The exposed face of a β-sheet presents a binder with mixed chemistry, because nonpolar side chains that favor burial lie beside polar and charged groups that are costly to take out of water. The site on this target, a DUF4242 domain-containing protein from Actinomycetes, was such a surface, formed mostly of strands.

The target sequence was: MYLAIVTLVPGAATPRQPIDEQVLVDVLWTRVTPTDRIEHISTAVSADVIELGFYVHAENRREADRAARSIGDRACGTVPVLREWRPAPGARDQ

The starting design, a helical minibinder of 92 residues, was: STILEKLKEIASSPEFQEKFGPGFEFFAKVFEEELDELSEEDLDNLSDDELQEIFEKLNEKAVKLADDPKERAQVKNMFFFFFFAFLRLRNQ

Here is the predicted structure of the unmutated complex.
Amino acid sequence: MYLAIVTLVPGAATPRQPIDEQVLVDVLWTRVTPTDRIEHISTAVSADVIELGFYVHAENRREADRAARSIGDRACGTVPVLREWRPAPGARDQ
Amino acid sequence: STILEKLKEIASSPEFQEKFGPGFEFFAKVFEEELDELSEEDLDNLSDDELQEIFEKLNEKAVKLADDPKERAQVKNMFFFFFFAFLRLRNQ
Repeated sequence: MYLAIVTLVPGAATPRQPIDEQVLVDVLWTRVTPTDRIEHISTAVSADVIELGFYVHAENRREADRAARSIGDRACGTVPVLREWRPAPGARDQ
Repeated sequence: STILEKLKEIASSPEFQEKFGPGFEFFAKVFEEELDELSEEDLDNLSDDELQEIFEKLNEKAVKLADDPKERAQVKNMFFFFFFAFLRLRNQ
């Protein structure tokens, strides 16, 4: 099992509301499919960074990172609570 | 001022204890037992990726001590929070 991390940063607009971490976790689960093989989701929320940790039953770290990044991209594109956030440029995809 | 001292500061913080409360005992037990085997010099010099691997291994050991799924989830959340809190302190 691998921990895959996706880092979110503020987009062009400053986020206006604090993010409830339980709501964030619940919403992230709505973007997970069985083929992603996610066992657990952890979050660490601060004023200017959101860290998403995906515990993935993957064959290797690269597959785990790919699954996590795919979930992060889907979430930021479709989830209202994350509309003012975007994934940081690829520093953590390996 | 060592990695161990920084980790103890994080674990003693009101933010950490308020957030993770009952699960803290599993974390502290694994942390004390395993960090005695790690060189403090090694922890200071590890890359972020190498440090992440160490925290993943410690998390696995602590999860095995927890008896139910809710406690196991709390342990995972503590190690995740603690990892980023530690990185922030190391980069100061």

All structures and effects on binding were computed, not measured, and may be mistaken. Each candidate was made by changing the reference, the best binder up to that point.

The first candidate combined A73R and F80Q in helix 6. Binder Ala73 had only grazed target His40, whereas Phe80 had lain against target Leu3, Ile5, Ser42, Thr43, Ala44, Glu51, Leu52 and Gly53. The predicted effect was strongly negative. The binder could not be placed reliably, and the pair alone did not show which change was responsible.

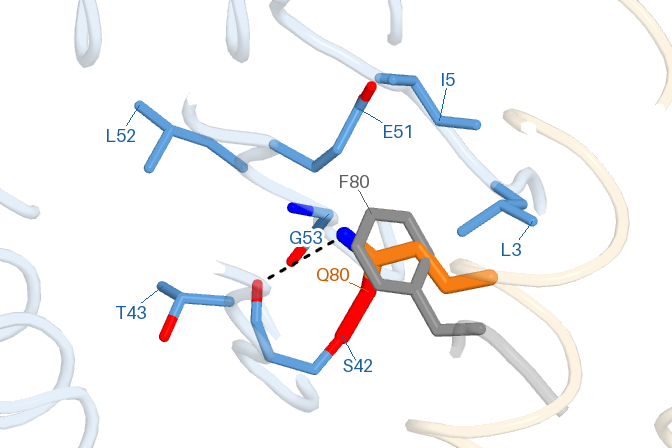
F80Q is shown with the old side chain in gray, the new one in orange, and target residues, including Leu3, Ile5 and Ser42, in blue. Only one of the repeated predictions is pictured each time, with dashes for its possible hydrogen bonds; the text follows the consensus of the predictions, so the two can differ.

The change E56D shortened a glutamate in helix 5 that had touched target Leu3 and formed a salt bridge with target Arg61. The calculation disfavored it. Aspartate kept the salt bridge but lost Leu3, suggesting that the length of the side chain mattered as well as its charge.

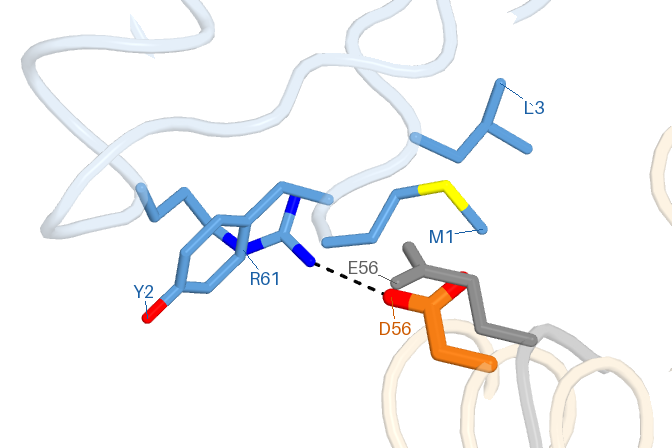
E56D is shown beside target Met1, Tyr2, Leu3 and Arg61.

Next, F80Q was made alone, replacing the ring that had spanned the target strands from Leu3 across Gly53 to Ser42. This was predicted to destabilize the complex severely. Glutamine made a hydrogen bond to target Ser42 but rested only against Ser42 and Gly53. The new polar bond was probably poor compensation for a broad nonpolar contact.

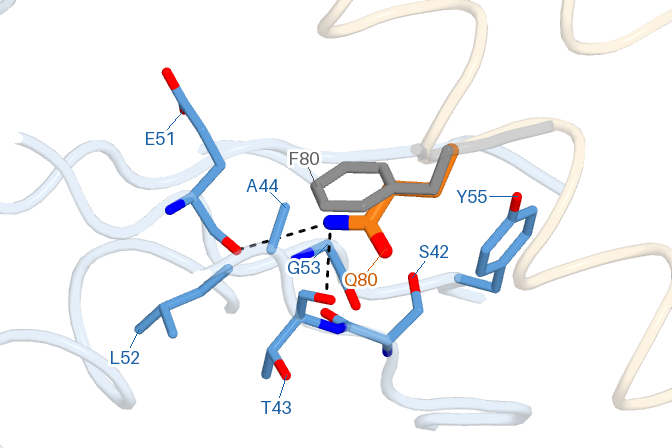
F80Q is shown among target residues including Ser42, Thr43, Ala44 and Gly53.

Another candidate paired E56L with F83N. Binder Glu56 had engaged target Leu3 and Arg61, and Phe83 had leaned on target Ile5. The result was expected to be a weaker binder. Leucine met target Tyr55 instead, and asparagine scarcely reached Ile5. Binder Gln52 also lost its hydrogen bond to the target backbone, while Phe84 traded target Ile5 for Ala44. The loss of either the salt bridge or the nonpolar cover could have contributed.

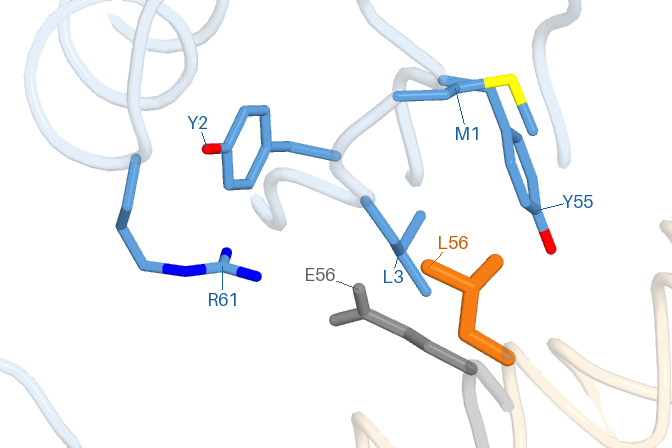
E56L is shown with target Met1, Tyr2, Leu3, Tyr55 and Arg61.

With F80R, arginine took the place of the ring lying over target Leu3, Ile5, Gly53 and their neighbors. It was heavily disfavored by the calculation, and no dependable bound arrangement emerged. Although arginine is large, its charged end would presumably have been expensive to bury against these strands.

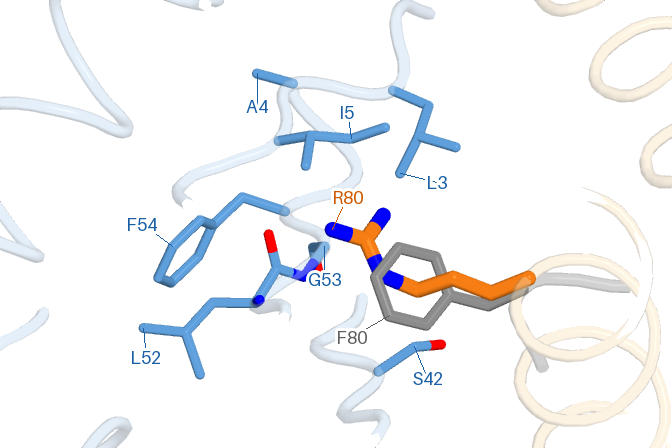
F80R is superimposed on the pose of the reference, near target residues including Leu3, Ile5, Ser42 and Gly53.

The changes D49Q and Q52S were made together in helix 5. Binder Asp49 had brushed target Gln94, and Gln52 had hydrogen-bonded to the backbone of target Leu3. Their predicted effect was negative. The new Gln49 lay against target Arg61, while Ser52 lost the backbone bond and only skimmed Arg61. Binder Glu56 gained a bond to the Leu3 backbone. Serine may have been too small to fill the space, although its effect was not isolated.

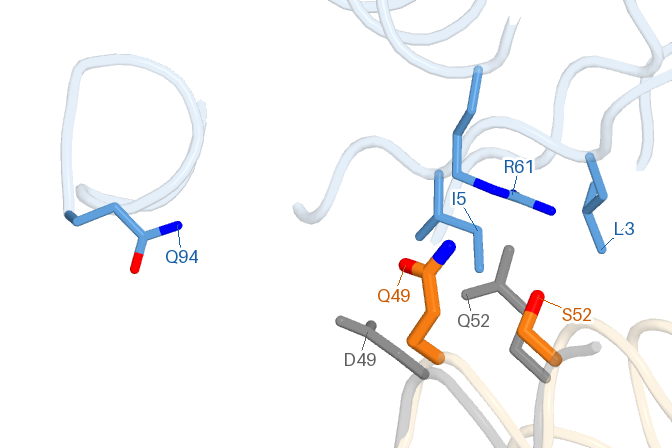
Q52S and D49Q are shown with target Leu3, Ile5, Arg61 and Gln94.

In F80L, an aliphatic side chain replaced the aromatic one that had covered the target patch around Ile5, Ser42 and Gly53. The change was predicted to destabilize the complex, though less than glutamine or arginine had. Leucine retained only target Ser42, Thr43 and Gly53, and binder Glu56 again bonded to the target Leu3 backbone. Nonpolar character apparently helped, but could not replace the reach of the ring.

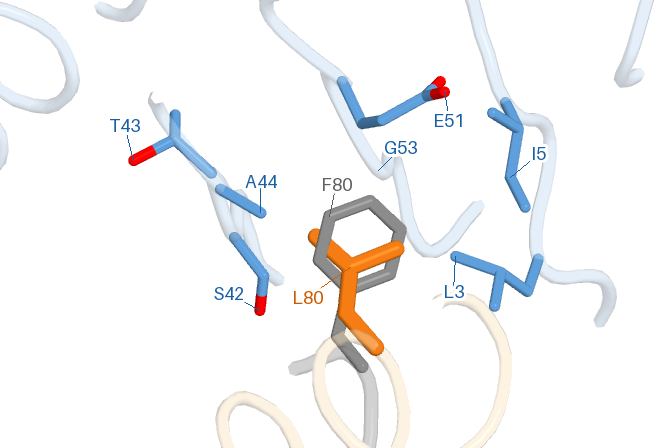
F80L is shown over target residues including Leu3, Ser42, Thr43 and Gly53.

The next candidate carried K19L and F80N. Binder Lys19, in helix 2, had formed a salt bridge with target Glu21, and Phe80 had occupied its patch on the strands. A much weaker binder was expected, and the calculation gave no trustworthy placement. The other results at position 80 made asparagine a plausible cause, but the cost of K19L remained unknown.

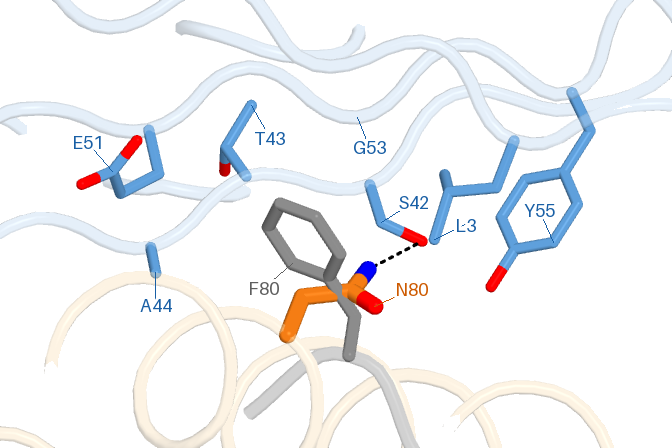
F80N is shown near target residues including Leu3, Ser42, Gly53 and Tyr55.

The pair E53G and A73L altered binder residues that had made only glancing contact, Glu53 with target Arg61 and Ala73 with target His40. The calculation strongly disfavored this candidate. The glycine had no persistent partner, while leucine settled against His40. Binder Asp49 gained a salt bridge with target Arg92, and Glu56 a bond to the target Leu3 backbone. These contacts did not explain the outcome, although glycine may have made helix 5 less stable.

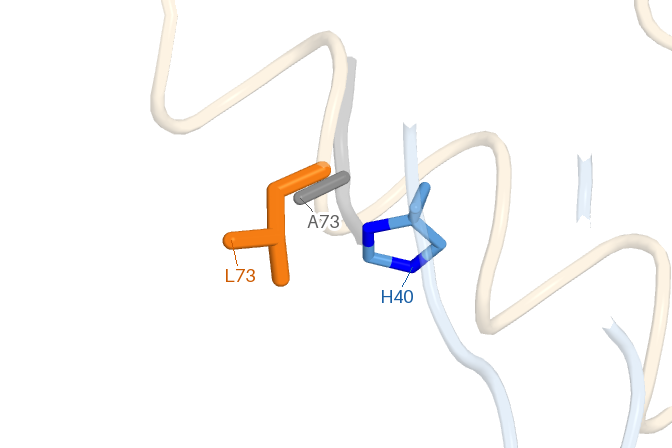
A73L is shown next to target His40.

The starting design was still the reference when K76Y was made in helix 6. The lysine had formed a salt bridge with target Glu39, lain against His40 and Tyr55, and made a backbone hydrogen bond to Tyr55. The predicted effect was positive, and this candidate became the reference. Tyrosine kept the backbone bond and contacted target Met1, Glu39, His40 and Tyr55. Elsewhere, binder Asp49 paired with target Arg92, and Glu56 gained contact with target Tyr2 and a bond to the Leu3 backbone. Packing by a bulky, uncharged side chain seemed to be worth more here than the salt bridge.

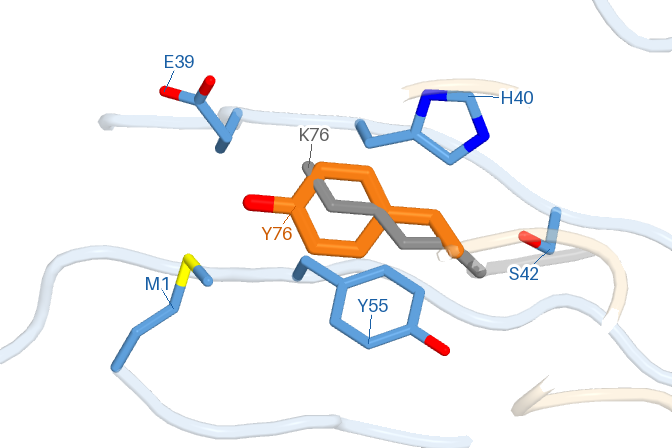
K76Y is shown with target Met1, Glu39, His40, Ser42 and Tyr55.

On this background, E60G removed a helix 5 side chain that had hydrogen-bonded to the backbone of target Met1. The prediction was essentially unchanged, and the reference was kept. Glycine made no lasting contact, so the bond probably contributed little.

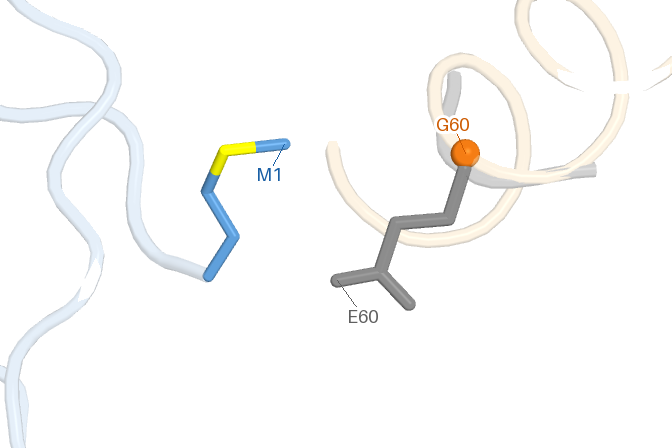
E60G is shown beside target Met1.

The change F84Y added a hydroxyl to a helix 6 ring that had rested on target Ile5 and Glu51. This candidate was expected to bind more weakly. Tyrosine preserved both contacts and added a hydrogen bond to Glu51, so the contacts alone offered no explanation. Stripping water from the hydroxyl and carboxylate may have cost more than their bond returned.

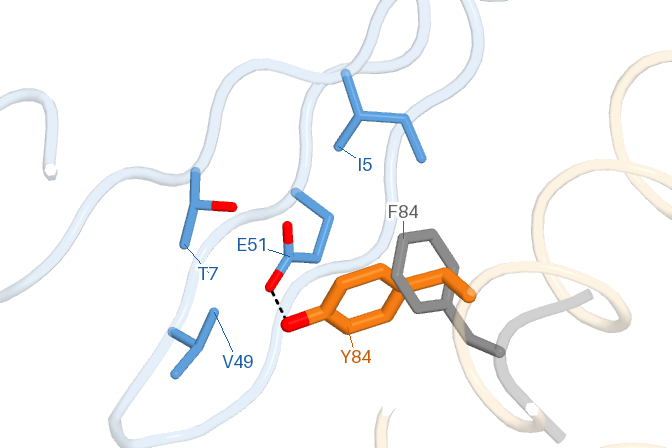
F84Y is shown with target Ile5, Thr7, Val49 and Glu51.

The changes Q52L and F79N came together. Binder Gln52 had bonded to the backbone of target Leu3, and Phe79 had been in marginal contact with target Tyr55. The pair was predicted to stabilize the complex, and both were carried into the new reference. The leucine nestled against target Leu3 and Arg61, while the asparagine hydrogen-bonded to Tyr55. Added nonpolar packing, the replacement of an underused ring by a polar partner, or both could have accounted for the gain.

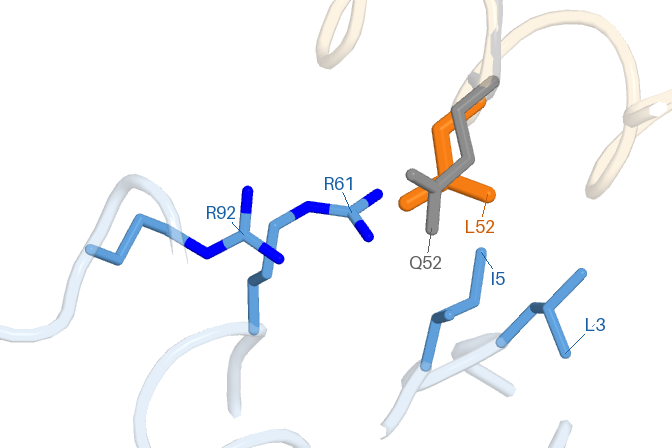
Q52L is shown with target Leu3, Ile5, Arg61 and Arg92.

With D49N, the binder aspartate that had paired with target Arg92 became a neutral amide. The calculation showed no clear preference, and aspartate was retained. Asparagine held no steady contact with the target, suggesting that the salt bridge had been worth little, as is common for ion pairs exposed to water.

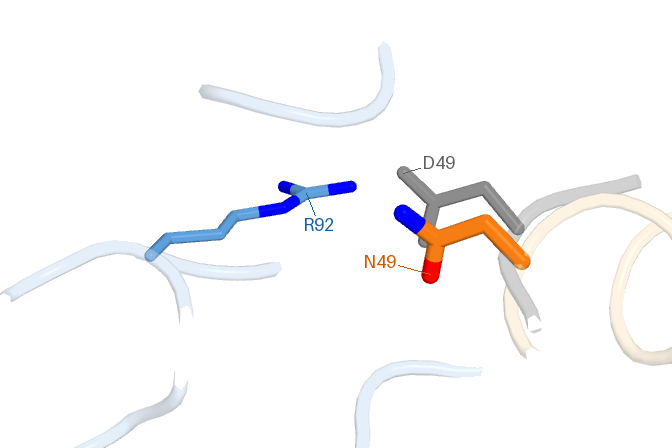
D49N is shown near target Arg92.

The converse substitution, N77D, placed a charge in helix 6 where asparagine had hydrogen-bonded to target His40 and Ser42. Its predicted effect was neutral, and the reference stood. Aspartate made the same bonds, so the ability to form them appeared to matter more than charge.

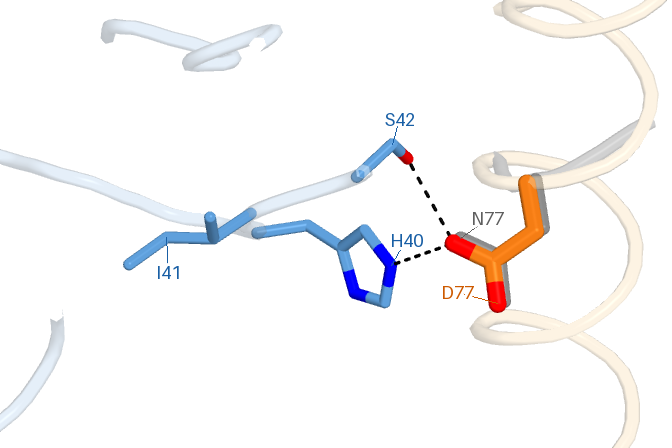
N77D is shown with target His40, Ile41 and Ser42.

A further candidate joined Y76M to N77D. Binder Tyr76 had contacted target Met1, Glu39, His40 and Tyr55, and Asn77 had bonded to target His40 and Ser42. It was expected to bind about as well as the reference and was not adopted. Methionine kept all of tyrosine's contacts except Met1, while aspartate kept both bonds and also pressed against His40. Binder Arg72 gained a salt bridge with target Glu39, and Phe80 a backbone bond to target Tyr55, but binder Leu52 lost target Arg61. Since N77D alone had been neutral, position 76 probably did not require an aromatic ring.

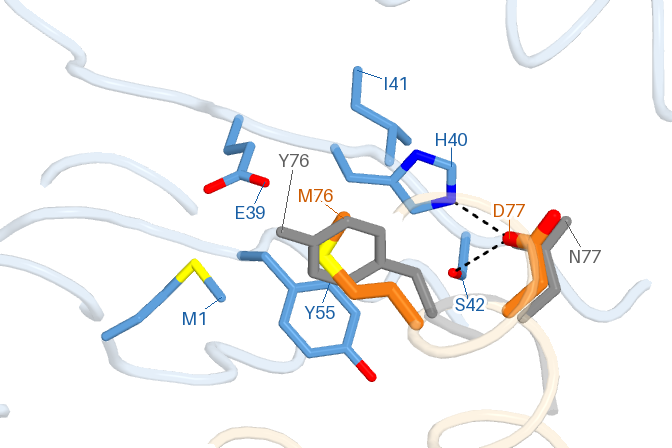
Y76M and N77D are shown with target residues including Glu39, His40, Ser42 and Tyr55.

The best design therefore carried Q52L, K76Y and F79N. It was favored by the calculation over the starting design, and its interface was predicted with confidence.

Its sequence was: STILEKLKEIASSPEFQEKFGPGFEFFAKVFEEELDELSEEDLDNLSDDELLEIFEKLNEKAVKLADDPKERAQVYNMNFFFFFAFLRLRNQ

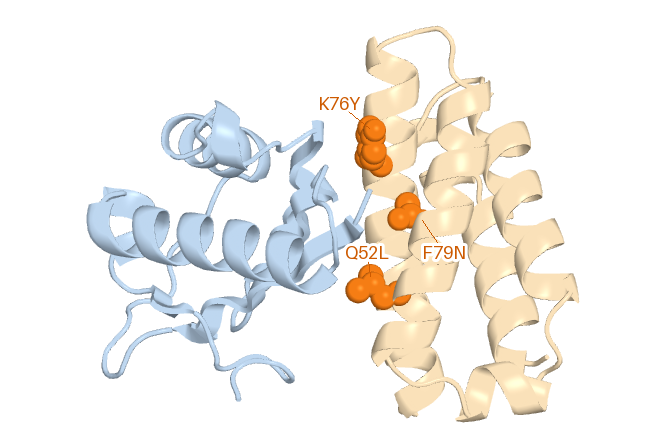
The whole final complex is shown with the target in pale blue, the binder in pale orange, and the side chains that differ from the start as orange spheres.

Above all, the predictions favored phenylalanine at binder position 80, spread across the target strands around Ser42 and Gly53. Leucine was an inadequate substitute, and the polar or charged residues tried were far poorer. Nearby, the favored design covered target Ile5 with Phe83 and Phe84, although position 83 was never tested alone. At binder position 76, the preference was for a large, uncharged side chain, tyrosine or apparently methionine, against target Glu39, His40 and Tyr55. Position 77 accepted either asparagine or aspartate as a hydrogen-bonding partner for target His40 and Ser42.

In helix 5, the predictions favored a glutamate at position 56, long enough to reach both target Leu3 and Arg61. Leucine at binder position 52 and asparagine at 79, in helix 6, were supported as a pair, while the polar contacts from positions 49 and 60 appeared individually dispensable. The calculation argued against replacing the ring at 80, shortening the acid at 56, adding a hydroxyl at 84, and combining glycine at 53 with leucine at 73. On this surface, it generally favored broad, close packing over an extra hydrogen bond or salt bridge.